# Mutating a nanobody against coenzyme PQQ synthesis protein D

The surface this nanobody covers on coenzyme PQQ synthesis protein D, from Intestinibacter bartlettii, spans several strands, their adjoining loops and a neighbouring helical face. Structures and binding changes alike are a model's predictions for each variant, not measurements.

Target sequence: MWFNVIMKIKSGYIFRNIADQPMVIPVSDRIADFNGIISLNEAGAFLWRLLEPGAERDELISALLGEYDLSRTDAEKDVDDFIKILSERNVLENQ

Starting nanobody: QVQLVESGGGLVQPGGSLRLSCAASGSTSGRNIRGWYRQAPGKQRELVAHINSGGSTDYADSVKGRFTISRDNAKNTVYLQMNSLKPEDTAVYYCNELRFTSPYGGTGIYDVTVSWGQGTQVTVSS

Backbone model:
Amino acid sequence: MWFNVIMKIKSGYIFRNIADQPMVIPVSDRIADFNGIISLNEAGAFLWRLLEPGAERDELISALLGEYDLSRTDAEKDVDDFIKILSERNVLENQ
Amino acid sequence: QVQLVESGGGLVQPGGSLRLSCAASGSTSGRNIRGWYRQAPGKQRELVAHINSGGSTDYADSVKGRFTISRDNAKNTVYLQMNSLKPEDTAVYYCNELRFTSPYGGTGIYDVTVSWGQGTQVTVSS
């Protein structure tokens, strides 16, 4: 049985639509941290929701291809760029 | 940097009304969300209302139907009309602004910067 690396959003983030804008808000001990808020477009929100329970790279790519009209090359780039930014922001579990 | 100044707080009887104002200076054009939060003594700061640049709004359940947020973009000012006030509405009211920046160009991921006002006291008491 072969597994790719599963990427998962760390605990301590909540997803909310605020005035029709998707937002990810850090929360510690039920207190929101307004200094770490990230806003996402529709495709970013789609990927974020897939990463919340955990997902592999190929799962994210396949989900984008099924939801949007784009090439596999573009989907791969979009997923890789998205993951790179999330990794830089330290919002992904490492394992 | 954006500076936010609240006004319009005061003492009012239950069932009364107040209108809060939040004037912004130093702000630039662009997408933003303006809002009102409140904090009673010993409690966490909680959402009251938000309004985006296009006029879409959100309200906390506890104030729906009684409070109305609005904005005047020409004056860089947001308002909170508070009607049917209850003692439970007693708090310091803070306005804020959420401003979006994209250091990642075109990716649809934005950092959000939050600015807060200094607060204005609203007291609802017999």

Numbering runs sequentially along each chain, not by an antibody scheme, and residues belong to the nanobody unless assigned to the target. Each mutant is made from, and compared with, the best design so far, called the incumbent.

## Gly108→Ser

What does a small side chain do at this CDR3 glycine?

Prediction: The mutation is harmless, and the incumbent stays. Serine keeps glycine's backbone hydrogen bond with target Asn41, which needs no side chain. Tyr104 gains a hydrogen bond to target Glu88, without evident benefit.

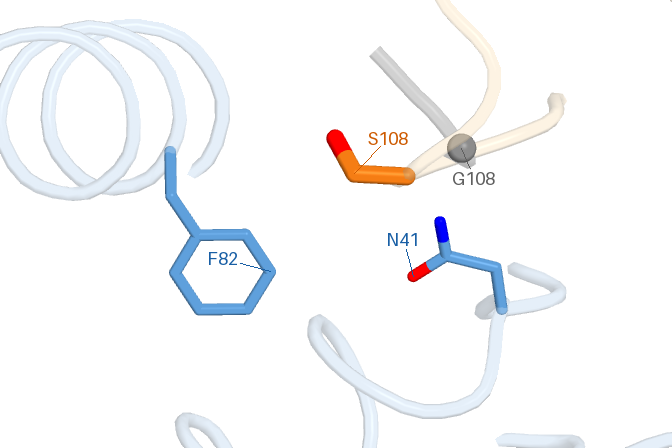
Gly108→Ser beside target Asn41 and Phe82, with the old side chain gray, the new one orange and target residues blue. These views use one predicted model apiece and draw its polar contacts as dashes; a bond that most other predictions lack is treated as absent in the text.

## Tyr104→Arg

What if this CDR3 aromatic becomes positively charged?

Prediction: The mutant ranks worse and is dropped. Tyrosine packs against target Ile85 and hydrogen-bonds to target Arg89. Arginine may be repelled by the latter, but the mutant has no reliable placement to confirm this.

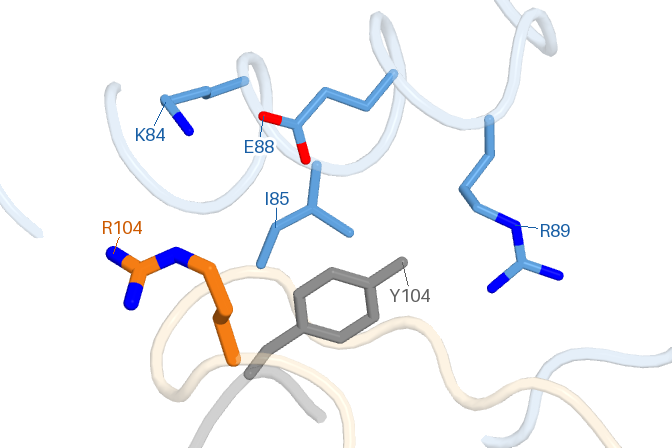
Tyr104→Arg laid onto the earlier pose, with target Lys84, Ile85, Glu88 and Arg89.

## Val114→Ile

Does an extra carbon matter late in CDR3?

Prediction: Binding is essentially unchanged, so valine stays. Both branched, nonpolar side chains rest against target Phe34.

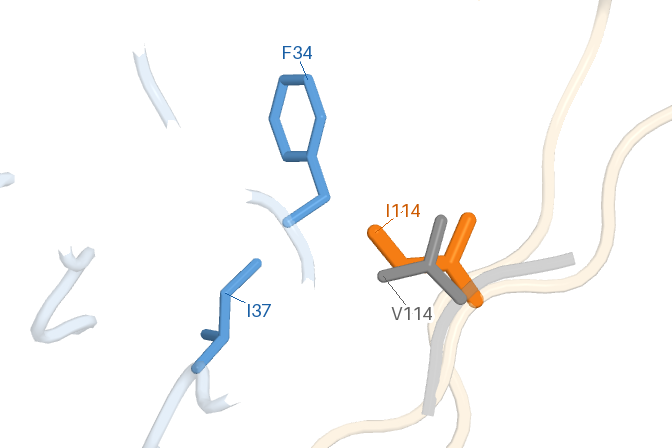
Val114→Ile with target Phe34 and Ile37.

## Leu98→Ile

What follows from moving this CDR3 side chain's branch point?

Prediction: The mutant ranks about level and is not kept. Isoleucine packs against target Met23, which leucine only grazes. Gains elsewhere may be offset as Phe100 loses that methionine and Ile33 loses target Ile18 and Ala19.

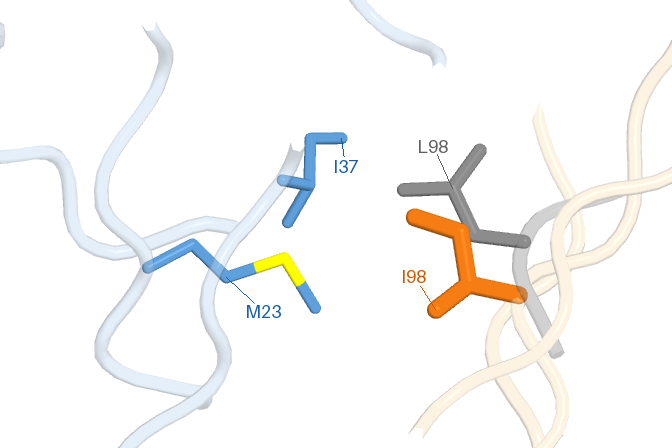
Leu98→Ile with target Met23 and Ile37.

## Ile33→Val/Tyr104→Arg/Gly106→Arg/Thr107→Pro

How does one CDR1 mutation fare alongside three in CDR3?

Prediction: The modelled interface improves, and this mutant becomes the incumbent. Thr107 lay against target Ile85, whereas proline settles among target Ala43, Leu47, Asp78 and Phe82, a largely nonpolar site suited to its ring. Arg106 forms a salt bridge with target Asp78, where glycine had no lasting contact.

Arg104 keeps tyrosine's packing on target Ile85 and pairs with target Glu88, though it lies near the like-charged target Arg89. Val33 only brushes target Ile18 and Ala19, which isoleucine packed against. No single mutation can take the credit, and Arg104, harmful alone, evidently depends on its context.

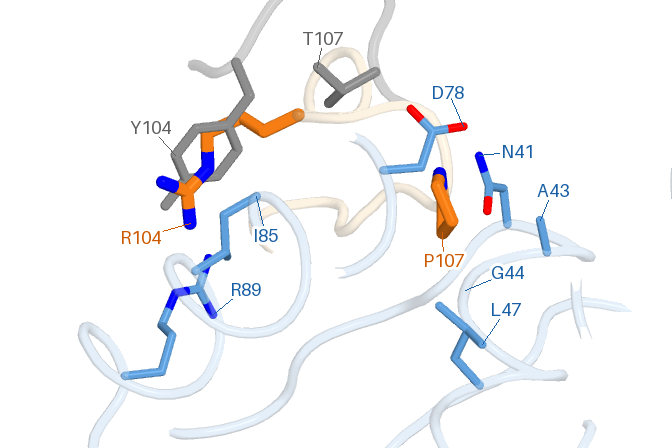
Thr107→Pro and Tyr104→Arg, the old binder laid onto the new pose, with target Ala43, Leu47, Asp78, Ile85 and Arg89.

## Pro107→Asp

What does an acid do at this CDR3 position?

Prediction: The modelled interface deteriorates sharply, leaving no dependable pose, and proline stays. Aspartate would probably bury a charge near target Leu47 and Phe82 while facing another acid, target Asp78.

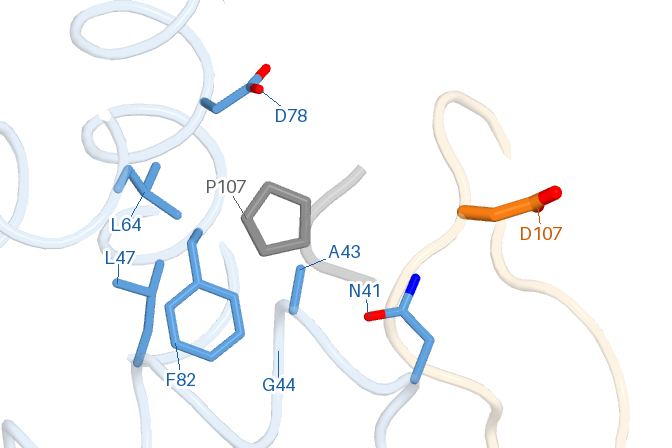
Pro107→Asp laid onto the earlier pose, with target Ala43, Leu47, Asp78 and Phe82.

## Arg106→His

How does histidine compare with arginine here in CDR3?

Prediction: The mutant ranks far worse and is discarded. Its placement is uncertain, but histidine, shorter and mostly uncharged, is unlikely to reproduce arginine's salt bridge with target Asp78.

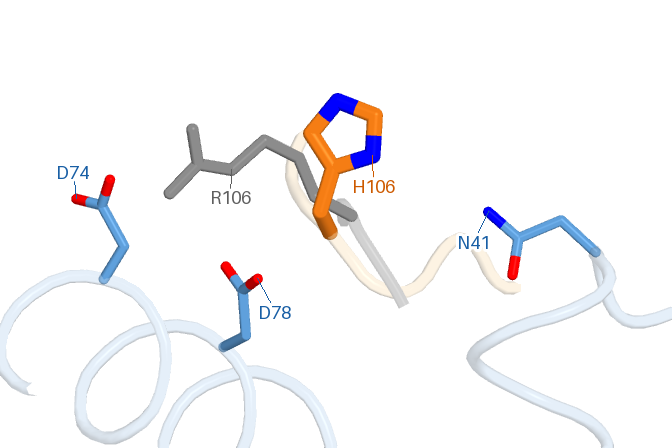
Arg106→His with target Asn41, Asp74 and Asp78.

## Val112→Leu

What happens when this CDR3 valine is lengthened?

Prediction: Binding is greatly diminished, so valine stays. It lies against target Ile37, Ile38 and Ser39, and its branching suits an extended backbone. Leucine yields no trustworthy pose and may fit this strand-side position poorly.

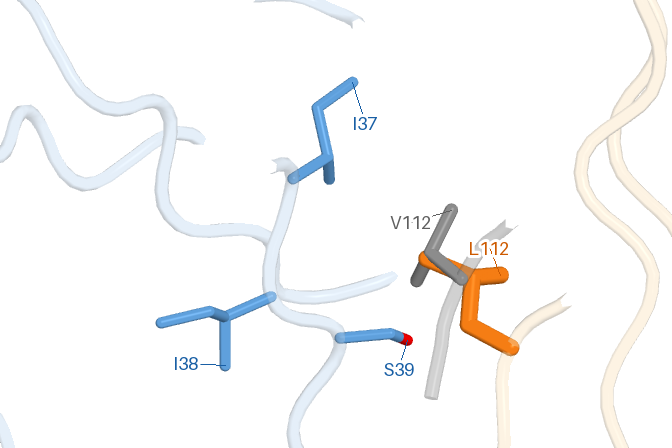
Val112→Leu with target Ile37, Ile38 and Ser39.

## Phe100→Trp

What does a larger ring do in this part of CDR3?

Prediction: The mutation is very harmful and is rejected. Phenylalanine contacts target Gln21, Met23 and Ser39. The model cannot settle on a pose with tryptophan, perhaps because that space is too tight.

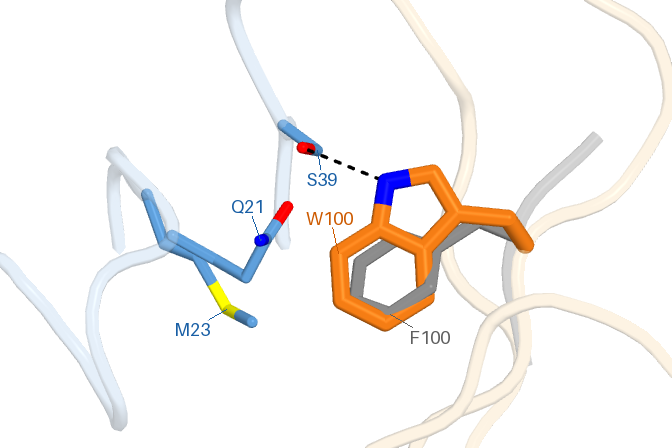
Phe100→Trp with target Gln21, Met23 and Ser39.

## Pro107→Leu

What if a flexible, nonpolar side chain replaces the CDR3 proline?

Prediction: The mutant ranks far worse, with no credible pose, and is set aside. Like aspartate, leucine does not substitute for proline against target Ala43, Leu47 and Phe82. Compact shape or backbone restraint probably matters beyond hydrophobicity.

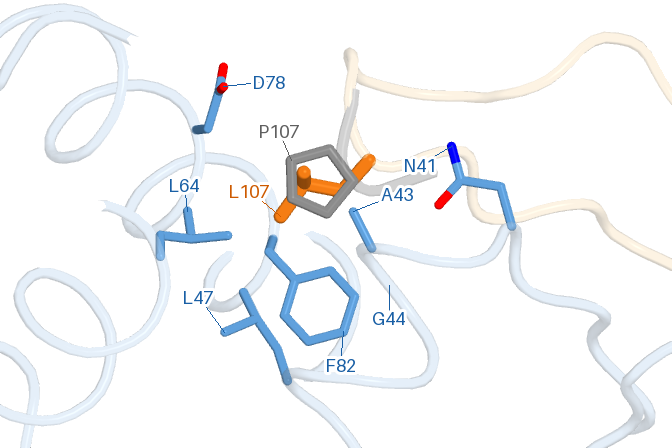
Pro107→Leu with target Ala43, Leu47, Leu64 and Phe82.

## Phe100→Leu

What does a smaller, aliphatic side chain do at this CDR3 site?

Prediction: It boosts binding greatly and gives a new incumbent. Leucine keeps target Gln21 and Ser39 but gives up target Met23. Elsewhere, Asp58 gains a hydrogen bond to the backbone of target Ala19, while Arg31 loses one to target Gln21. These exchanges hardly explain so large a gain, though the tryptophan result also suggests that less bulk fits better.

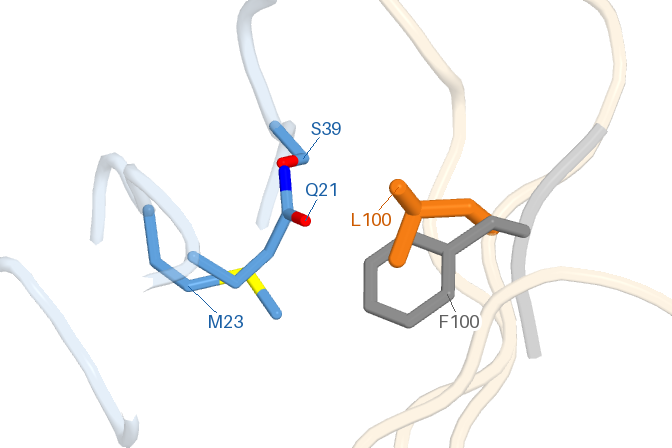
Phe100→Leu with target Gln21, Met23 and Ser39.

## Pro107→Lys/Tyr110→His/Asp111→Trp/Val114→Tyr

What comes of changing four CDR3 contact residues together?

Prediction: The modelled interface deteriorates severely, and none is kept. The mutations remove proline's packing and Asp111's salt bridge with target Arg89, and alter the side chains facing target Ser39 and Phe34. No reliable pose emerges, and blame cannot be apportioned, although replacing proline has already proved costly.

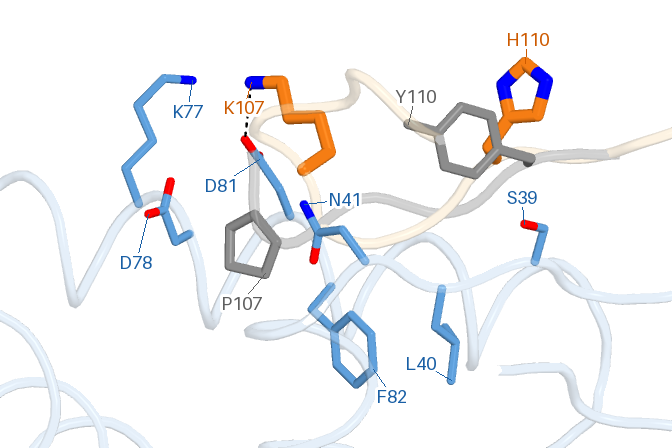
Pro107→Lys and Tyr110→His with target Ser39, Asn41, Asp78 and Phe82.

## Tyr110→Phe

What is the effect of removing this CDR3 hydroxyl?

Prediction: The mutation is helpful and joins the incumbent. Phenylalanine retains the backbone hydrogen bond with target Ser39 and the packing on target Asn41, but no longer packs on target Ser39 or Leu40. Tyrosine's hydroxyl had no evident partner, so it may be dispensable.

The gain could arise elsewhere. Arg31 regains its bond to target Gln21, framework Gln44 contacts target Arg30 and Ile31, and Arg104 is no longer close to target Arg89.

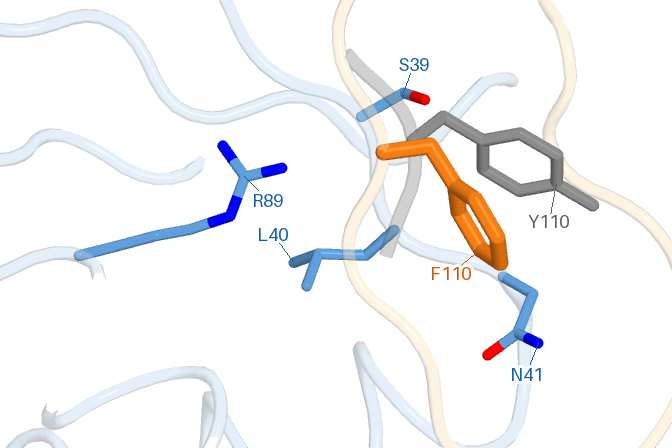
Tyr110→Phe with target Ser39, Leu40, Asn41 and Arg89.

## His50→Arg/Asn52→His/Pro107→Leu/Asp111→Glu

How do two CDR2 mutations combine with two in CDR3?

Prediction: The mutant ranks far worse, has no dependable placement and is dropped. In the incumbent, His50 packs on target Ile18, Asn52 bonds to the backbone of target Ala19, and Asp111 pairs with target Arg89. Pro107→Leu was very harmful alone and may suffice to explain this, leaving the others unjudged.

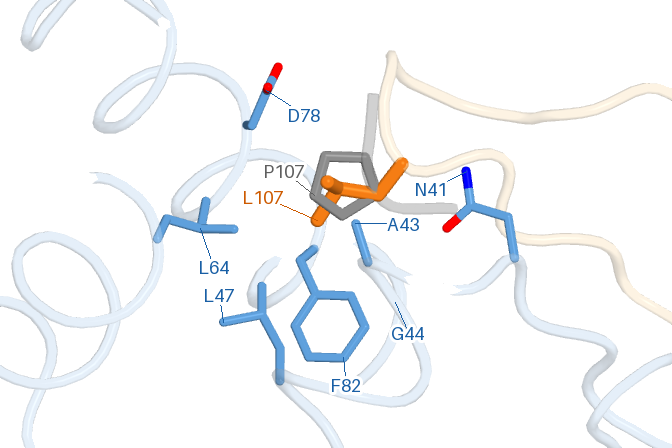
Pro107→Leu with target Ala43, Leu47, Leu64 and Phe82.

## Ser56→Ala

What changes when this CDR2 serine loses its hydroxyl?

Prediction: The mutation is harmless but brings no gain, so serine stays. Alanine still touches target Asp20 without hydrogen-bonding to it, suggesting that the bond contributes little.

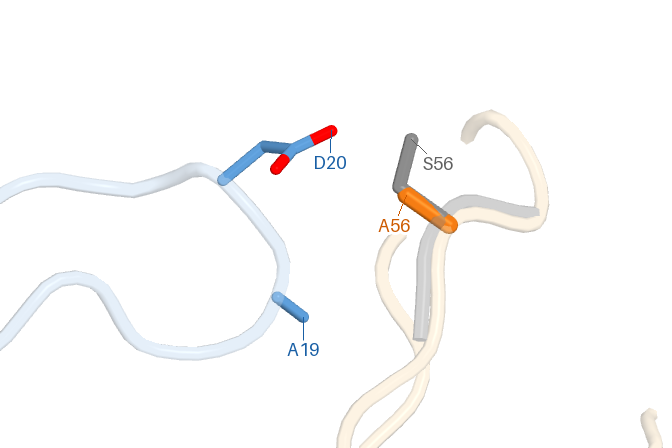
Ser56→Ala with target Ala19 and Asp20.

## Ile51→Leu/Asp58→Asn/Leu98→Thr/Leu100→Phe

What do these paired changes in CDR2 and CDR3 do?

Prediction: They diminish binding greatly and are not carried forward. Positions 51 and 58 only skim the target around its Ala19, before and after. Thr98 keeps target Met23 but loses target Ile37, and framework Arg45 and Leu47 lose target Phe34. Phe100 touches target Gln21 and Met23, as leucine does in the incumbent, yet it reverses a large earlier gain and is a likely contributor.

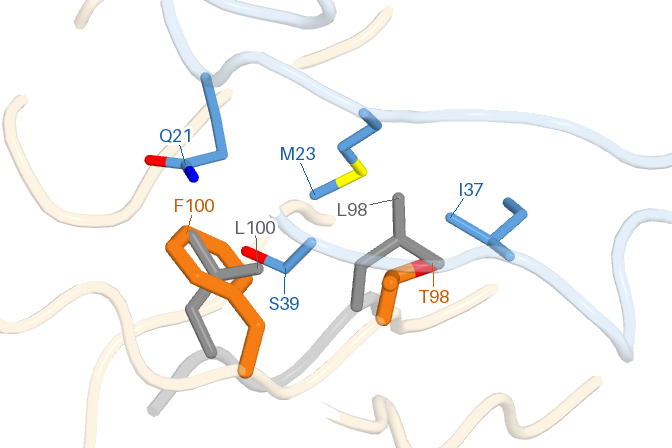
Leu100→Phe and Leu98→Thr with target Gln21, Met23, Ile37 and Ser39.

## Asn52→Gln/Ser56→Gly/Ser102→Arg/Gly108→Val

How does the design respond when these hydrogen-bonding residues in CDR2 and CDR3 change?

Prediction: The combination is very harmful, and the incumbent stands. Asn52, Ser56, Ser102 and Gly108 bond to target Ala19, Asp20, Ser39 and Asn41, respectively. Arginine and valine might crowd the area around target Asn41, but no firm pose emerges and the cause is unresolved.

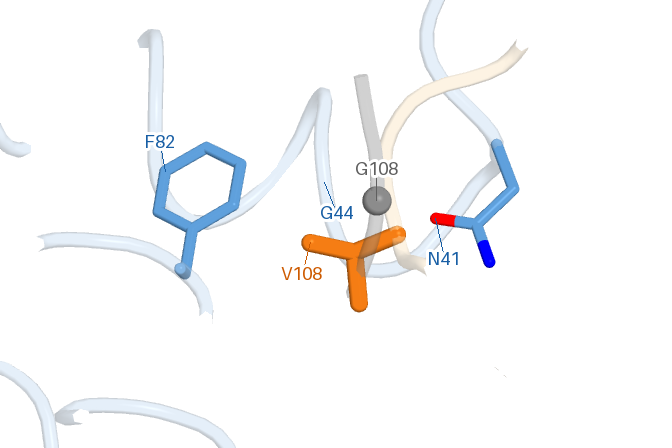
Gly108→Val with target Asn41, Gly44 and Phe82.

## Ile51→Leu

What does this CDR2 mutation do on its own?

Prediction: The mutant ranks about the same, and isoleucine stays. Either residue makes only glancing contact with target Ala19, so the earlier loss involving this mutation probably came from its companions.

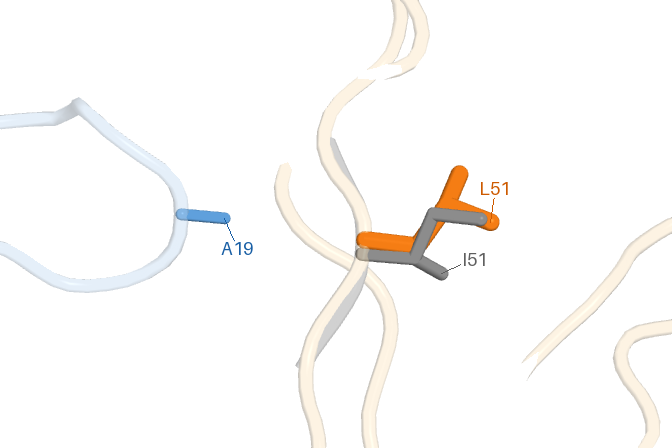
Ile51→Leu with target Ala19.

## The resulting design

The best design carries Ile33→Val/Phe100→Leu/Tyr104→Arg/Gly106→Arg/Thr107→Pro/Tyr110→Phe. It ranks far better than the start, and its interface is predicted with confidence.

Final nanobody: QVQLVESGGGLVQPGGSLRLSCAASGSTSGRNVRGWYRQAPGKQRELVAHINSGGSTDYADSVKGRFTISRDNAKNTVYLQMNSLKPEDTAVYYCNELRLTSPRGRPGIFDVTVSWGQGTQVTVSS

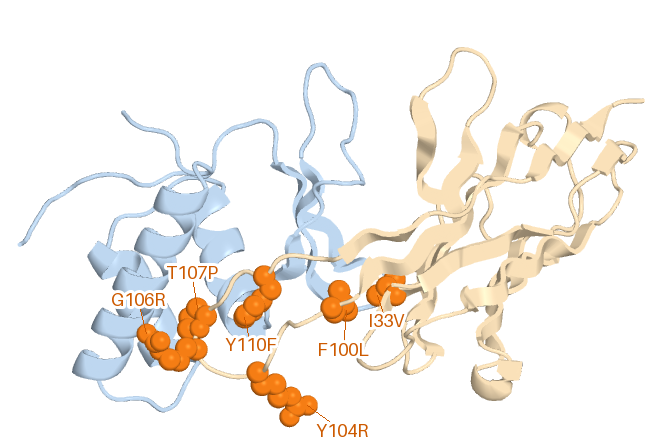
The final complex, target pale blue and binder pale orange, with side chains that differ from the start as orange spheres.

## What does this target want from a binder?

The predictions favor a CDR3 that follows the target strand, with backbone bonds from positions 108 and 110 to target Asn41 and Ser39, and compact Val112 alongside. They prefer leucine at 100, beside target Gln21 and Met23, and phenylalanine over tyrosine at 110.

On the helical face, they favor proline at 107 in the mostly nonpolar pocket and arginine at 106, reaching target Asp78 and Asp81. Ile109 packs on target Ile85 and Leu86, Asp111 pairs with target Arg89, and framework residues cover target Phe34, though none of these is tested alone.

Conservative changes at 51, 56, 98, 108 and 114 make little predicted difference. The models argue against aromatic bulk at 100, leucine at 112, histidine at 106, and aspartate or leucine in place of Pro107.